Our target is a bacterial protein of the DUF1428 family, or possibly one domain of it: MSQYFDAFVIPVPRANLETYKRISKEWGNAHLRHGALYFSDSISDDAKSGKITSFPQAVQLKDDEVIALGWVVYRNKEDRDRISKAVMEDPQLKESMDPSKMPFDGKRMFWGGFESIIGLAGGR

We start from this nanobody, numbered sequentially rather than by an antibody scheme: EVQLVESGGGLVQAGGSLGLSCSASGLIFSEYPNGWYRQAPGKQREFVARIYTSGPTDYADTVKGRFTISRDNAKNTVYLQMNSLKPEDTAVYYCSSWDPFMYAYWGQGTLVTVSS

Predicted complex (target, then binder):
């Protein structure tokens, strides 16, 4: 069976990065508690604009924003579907999973599920 | 494309009742958590009520015992029954549904005015 993962791309105002990191950590920890294998979230450093498309264009990035790129790894899709629902109902996330208080514009973010087709790990 | 549409807002006397509904197209309410939020003039949008995919509900302290959220999966509709209304409940009420990665879909809102 191939591993499965969700990826997300979020435009985050620089002024909100502290709040975003806290929410991201709580959300990531909830995924791990429910059985996800790995969670990572990163901010853009070298994400150039393209002629037709690019990371900045994909989220209509504003001058005062950075791009968060992250993913959650699951054993398989069945686990992803189960874990995603469990996270959405996790009582420990009740306060931080309030869409009215999200520190970013949710209309410009996107996410999706991916089936791994090649998995290679380097040493260490 | 996802659209959420609220209805049922209006003018009501203090102590009265009002039922709001929210219909969705392009999204199945039973697959996601759903909620009601409100925004009074000059205030930030605040949580009112939510219903989880498995059925449990949760409410803001200011509305507990007076408001009830429910969902009709066959009609793909979420409701907010508001009883014992107070002037401080005056606001634009928004329905929302949100996915596992916190993207939120919002309706356009419906105005509720509670006169004293």
């Amino acid at each position: 069976m191939s591993q499965y993962f969700d990826a997300f791309v979020i435009p985050v105002p620089r002024a909100n990065l502290e709040t975003y990191k806290r929410i991201s950590k709580e959300w990531g920890n909830a995924h791990l508690r429910h059985g996800a294998l790995y969670f990572s979230d990163s901010i853009s450093d070298d994400a150039k604009s393209g002629k037709i498309t690019s990371f900045p264009q994909a989220v209509q990035l504003k001058d005062d924003e950075v791009i968060a790129l992250g993913w959650v790894v699951y054993r398989n899709k069945e686990d992803r579907d189960r874990i995603s629902k469990a996270v959405m109902e996790d009582p420990q996330l009740k306060e931080s999973m309030d869409p009215s208080k999200m520190p970013f514009d949710g209309k410009r973010m996107f996410w999706g599920g991916f089936e791994s087709i090649i998995g290679l790990a380097g040493g260490r | 494309e996802v659209q959420l549409v609220e209805s049922g807002g209006g003018l009501v006397q203090a102590g009265g009742s009002l039922g709001l509904s929210c219909s969705a197209s392009g999204l199945i309410f039973s697959e996601y958590p759903n909620g009601w939020y409100r925004q009074a003039p000059g205030k930030q949008r605040e949580f009112v009520a939510r219903i989880y995919t498995s059925g449990p509900t949760d409410y803001a302290d200011t509305v507990k015992g007076r408001f009830t959220i429910s969902r009709d999966n066959a009609k793909n509709t979420v409701y907010l029954q508001m009883n014992s209304l107070k002037p401080e409940d005056t606001a634009v009420y928004y329905c929302s549904s949100w996915d596992p990665f916190m993207y939120a879909y919002w309706g356009q809102g419906t105005l509720v005015t509670v006169s004293s």

Every structure and every effect on binding here is computed, judged from a predicted interface rather than measured.

The binder's CDR3 lies against the target's Phe8, Trp27, Met102 and Trp111. CDR2 hydrogen-bonds to target Glu89 and forms a salt bridge with Lys94, while framework residues cover target Pro99 and Ser100. Each variant is built on the incumbent, the best design so far, and only an improvement displaces it.

## R50K/T53V

With R50K/T53V, computed binding holds about level. Binder Arg50 only grazes the target, and lysine finds no steady contact. Val53 gives up threonine's side-chain hydrogen bond to target Glu89, but bonds to it through the backbone and rests against Lys85, perhaps an even trade.

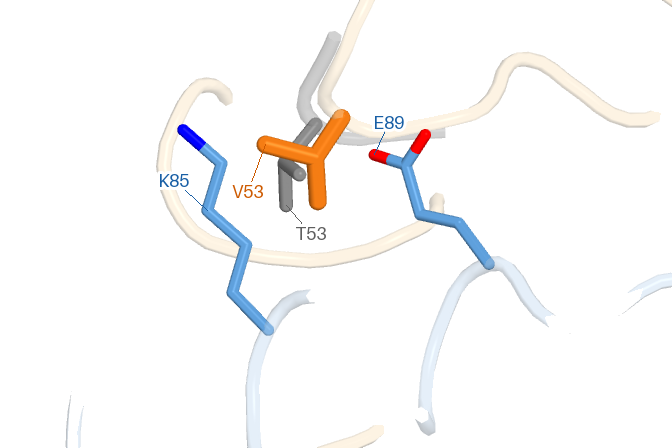
T53V beside target Lys85 and Glu89, with the old side chain gray, the new orange and the target blue. These views use one predicted model apiece and draw its polar contacts as dashes; the text counts only contacts that most of the models share.

## D99G/M102W

D99G/M102W is a far better predicted binder and becomes the incumbent. The binder's Met102 touches only the target's Met102; tryptophan also reaches Ile10, Tyr20, Ser24, Trp27 and Phe104. Gly99 surrenders aspartate's hydrogen bond to target Trp111. Filling that largely hydrophobic pocket is the likely gain, though the two replacements arrive together.

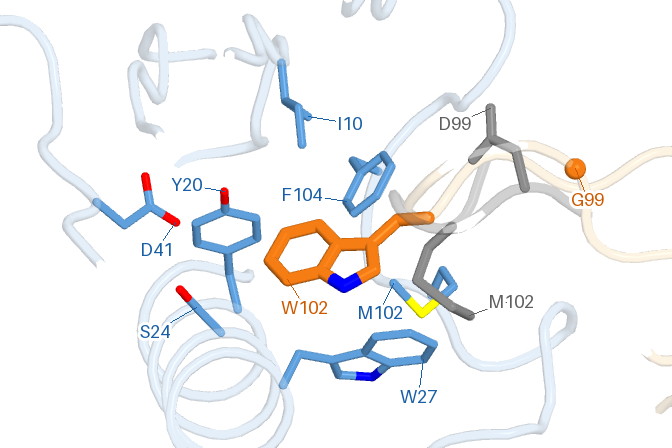
M102W and D99G with target Ile10, Tyr20, Trp27 and Phe104.

## S54G/D58E/F101Y

Predicted affinity decreases with S54G/D58E/F101Y. Glu58 keeps the salt bridge to target Lys94, and Gly54 holds Glu89 through its backbone instead of a hydroxyl. Tyr101 gains a hydrogen bond to target Arg80 but leaves Val72. No single culprit stands out.

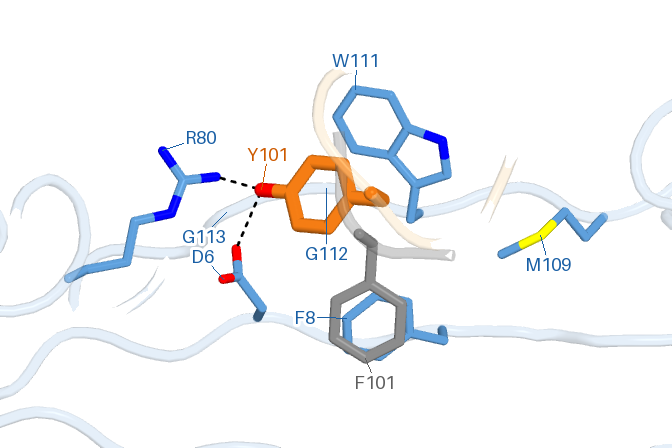
F101Y with target Phe8, Arg80 and Trp111.

## P33L/Y103F

P33L/Y103F is inferior by the score. Leu33 meets the same target methionines as proline, 88 and 97. Phe103 keeps target Met109 and trades Gly106 for Trp111. Such modest shifts leave the decline unexplained.

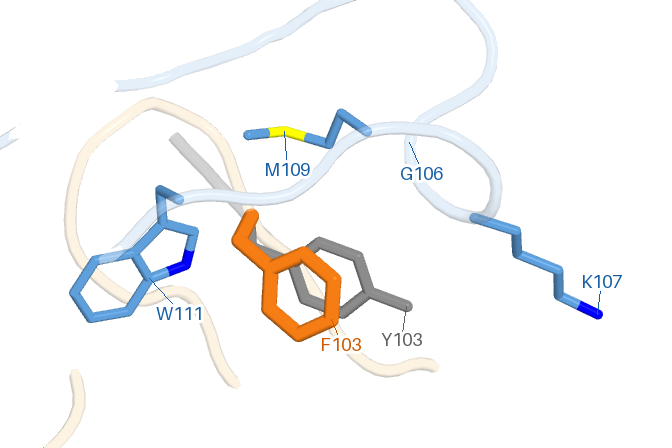
Y103F with target Gly106, Met109 and Trp111.

## P33Y

On P33Y alone, computed binding goes down. Tyrosine still touches target Met88 and Met97, but binder Arg50 loses its hydrogen bond to the Met97 backbone, and Trp98 leaves target Trp27. The bulky ring may be crowding its neighbors.

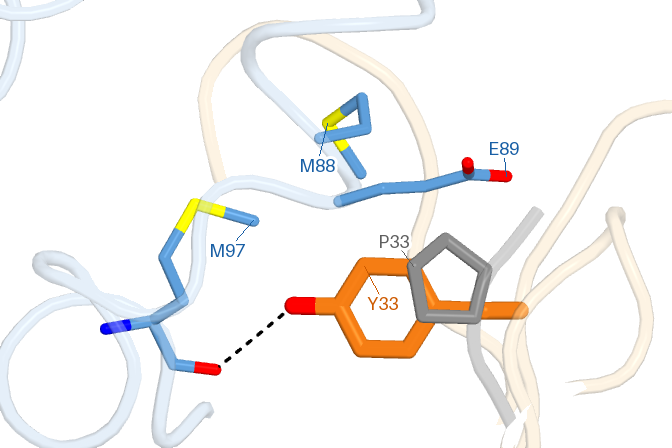
P33Y with target Met88, Glu89 and Met97.

## R50P

R50P makes a far poorer predicted binder. In the incumbent, Arg50 lies along target Met97 and hydrogen-bonds to its backbone. With proline, the nanobody cannot be placed reliably at all. Proline cannot donate that bond and may also distort the binder's strand.

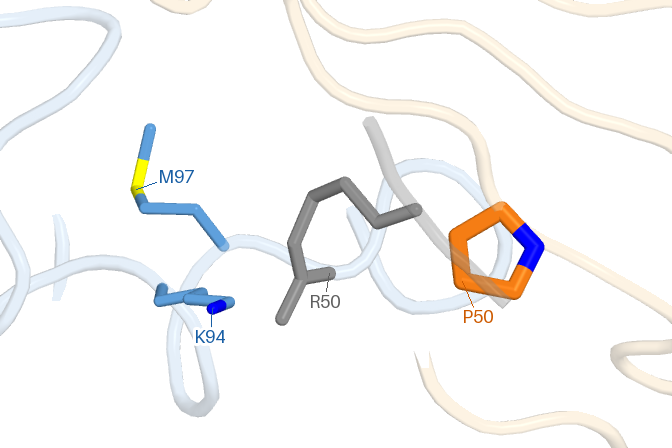
R50P with target Lys94 and Met97.

## S54D/W102L

For S54D/W102L, predicted affinity decreases. Asp54 puts a negative charge beside target Glu89, where serine offers a hydrogen bond. Leu102 keeps target Trp27 and Phe104 and adds Met109, but loses Ile10, Tyr20, Ser24 and Met102. Repulsion and an underfilled pocket could both contribute.

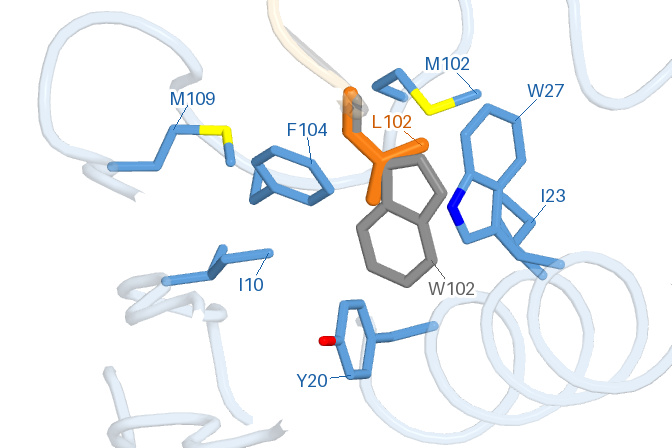
W102L with target Ile10, Tyr20, Trp27 and Phe104.

## P100Y

Computed binding goes up with P100Y, our new incumbent. Proline touches only target Trp111; tyrosine keeps that contact, lies against Asp6 and hydrogen-bonds to it. A ring with a polar tip seems to suit this mixed aromatic and polar patch.

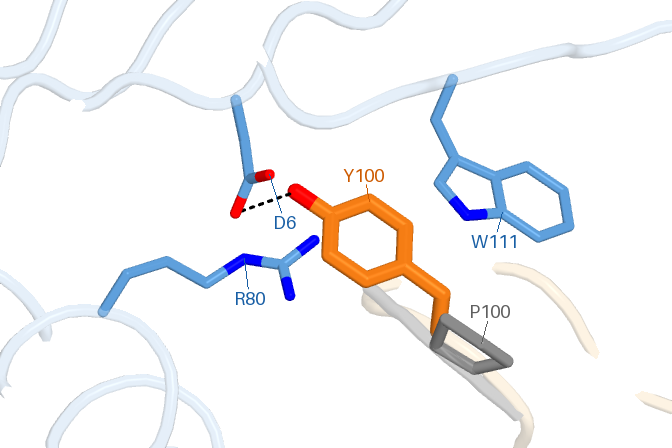
P100Y with target Asp6, Arg80 and Trp111.

## G99L/Y100F

By the score, G99L/Y100F is inferior. Leu99 reaches target Trp111 and Phe100 adds Phe8 and Trp27, but the hydrogen bond to Asp6 goes. Binder Trp102 also loses target Ile10, Tyr20 and Ser24. Either the missing hydroxyl or a reshaped loop could be responsible.

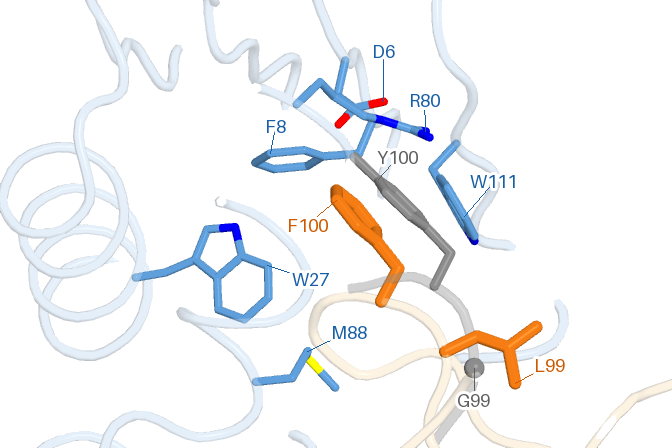
Y100F and G99L with target Asp6, Phe8, Trp27 and Trp111.

## Y100P/F101P/Y103G

Predicted affinity decreases sharply with Y100P/F101P/Y103G. Three aromatic rings leave CDR3: position 100 loses target Asp6, 101 loses Trp27 and His31, and 103 is left just brushing Met109. Binder Arg50 also releases target Met97. The smaller residues probably cover too little surface.

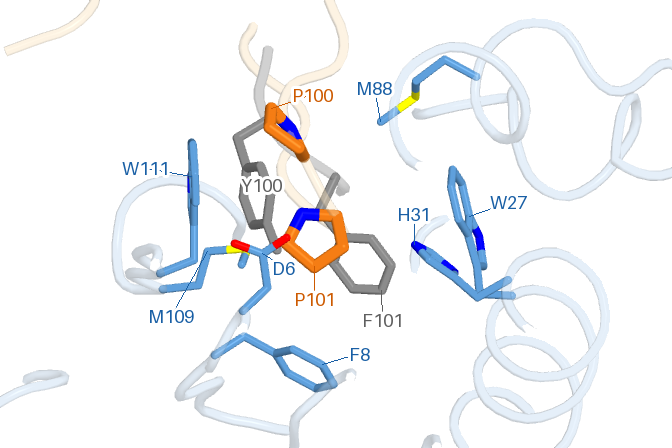
F101P and Y100P with target Asp6, Phe8, Trp27 and Trp111.

## I28T/P33I/Y103E

I28T/P33I/Y103E gives a poorer predicted binder. Position 28 has no steady contact either way, and Ile33 adds target Met97. Glu103 abandons tyrosine's contacts with target Gly106, Lys107 and Met109, while binder Trp98 loses target Met88 and Met102. Those losses may outweigh the gain.

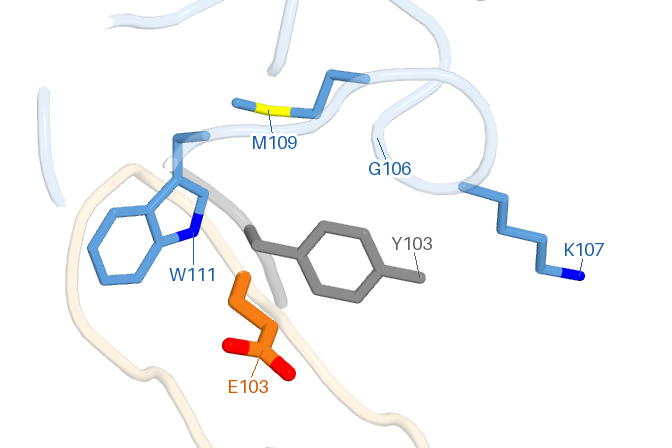
Y103E with target Gly106, Lys107, Met109 and Trp111.

## R50N

Under R50N, computed binding goes down. Asparagine loses both the packing and the hydrogen bond to target Met97. Since lysine was tolerated earlier without steady contact, length or positive charge may matter more than that particular bond.

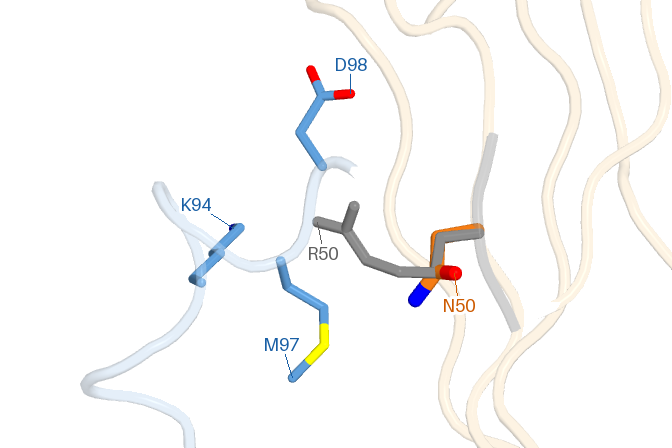
R50N with target Lys94, Met97 and Asp98.

## S96D/F101Y/A104D

S96D/F101Y/A104D is far inferior by the score, and the binder adopts a different pose. Tyr101 now occupies the Trp102 pocket, hydrogen-bonding to target Tyr20, Ser24 and Asp41. Neither aspartate finds a partner, whereas Ala104 rests on target Pro99 in the incumbent. Charge beside that nonpolar ring may be unwelcome.

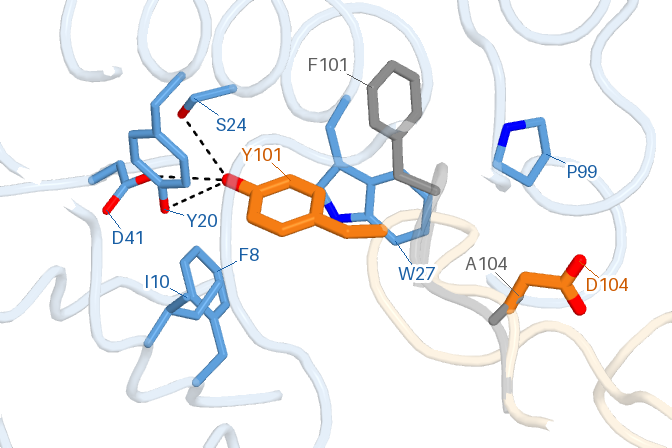
F101Y and A104D with target Tyr20, Ser24, Asp41 and Pro99, the old binder laid onto the new pose.

## T53I/S54R/D58N

With T53I/S54R/D58N, predicted affinity decreases. Ile53 leans on target Lys85 and keeps a backbone bond to Glu89, but both hydroxyl bonds to that glutamate disappear, and Arg54 hardly reaches it. Asn58 forfeits the salt bridge to target Lys94. Weakened polar anchoring is the plausible cause.

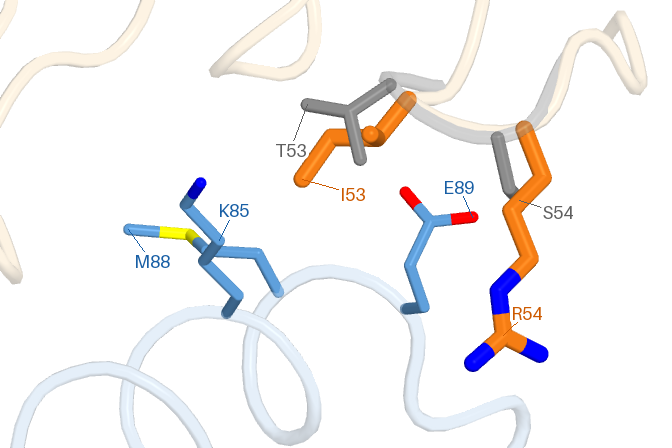
T53I and S54R with target Lys85, Met88 and Glu89.

## I28T/F29L

I28T/F29L leaves computed binding essentially unchanged. Neither CDR1 position makes steady contact with the target before or after, which probably explains the indifference.

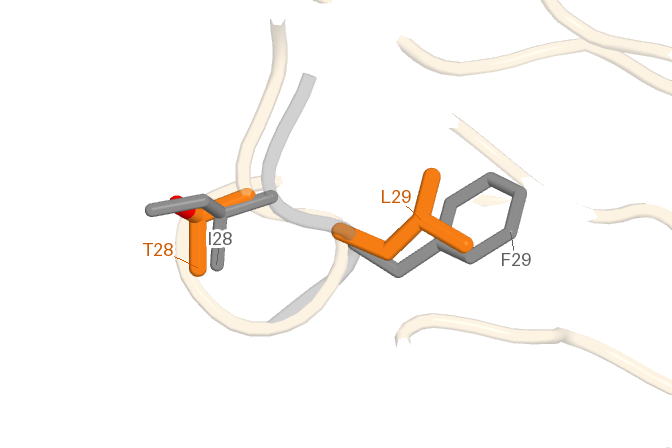
I28T and F29L, with no target residue close enough to draw.

## P33I/W98F/Y103E

P33I/W98F/Y103E is superior by the score and takes over as incumbent. Ile33 spans target Met88 and Met97. Phe98 keeps target Met97, Pro99 and Met102, trading Met88 and Asp98 for Trp27. Glu103 now touches target Met109 and hydrogen-bonds to Trp111, and binder Tyr100 bonds to target His31 and Tyr74. P33I and Y103E fared worse alongside I28T, so the smaller ring at 98 may let them settle, though W98F is never tested alone.

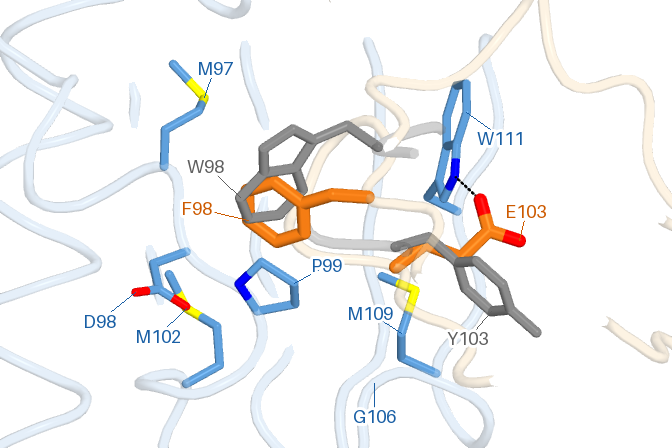
W98F and Y103E with target Met97, Pro99, Met102, Met109 and Trp111.

## What the target wants

That variant is the best overall, a far better predicted binder than the start, with a confidently modelled interface. It carries P33I/W98F/D99G/P100Y/M102W/Y103E: EVQLVESGGGLVQAGGSLGLSCSASGLIFSEYINGWYRQAPGKQREFVARIYTSGPTDYADTVKGRFTISRDNAKNTVYLQMNSLKPEDTAVYYCSSFGYFWEAYWGQGTLVTVSS

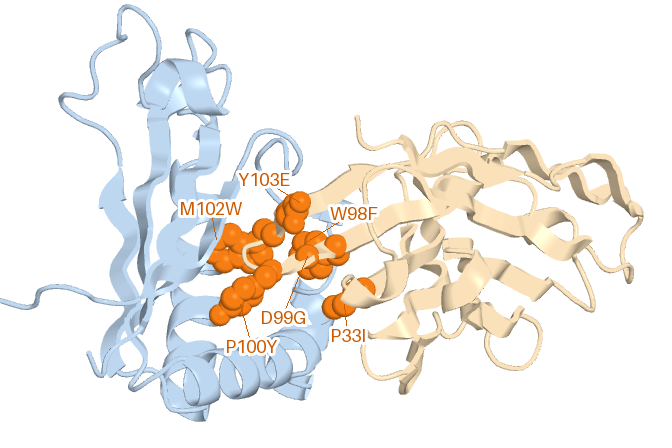
The final complex, target pale blue and binder pale orange, with side chains that differ from the start as orange spheres.

The predictions favor an aromatic CDR3. They want tryptophan at binder position 102, filling the pocket of target Ile10, Tyr20, Trp27 and Phe104; tyrosine at 100, packing against target Trp111 with its hydroxyl bonded; and phenylalanine at 101, over target Phe8. Gly99 accompanies these rings, while Phe98, Ile33 and Glu103 are supported only as a set.

Around that core, they favor a long, positive residue at binder position 50 near target Met97, small hydroxyl side chains at 53 and 54 for target Glu89, and an acid at 58 for target Lys94. They disfavor proline or asparagine at 50 and tyrosine at 33. On evidence from combined replacements, they also argue against acids at 54, 96 and 104, and against stripping CDR3 of its rings.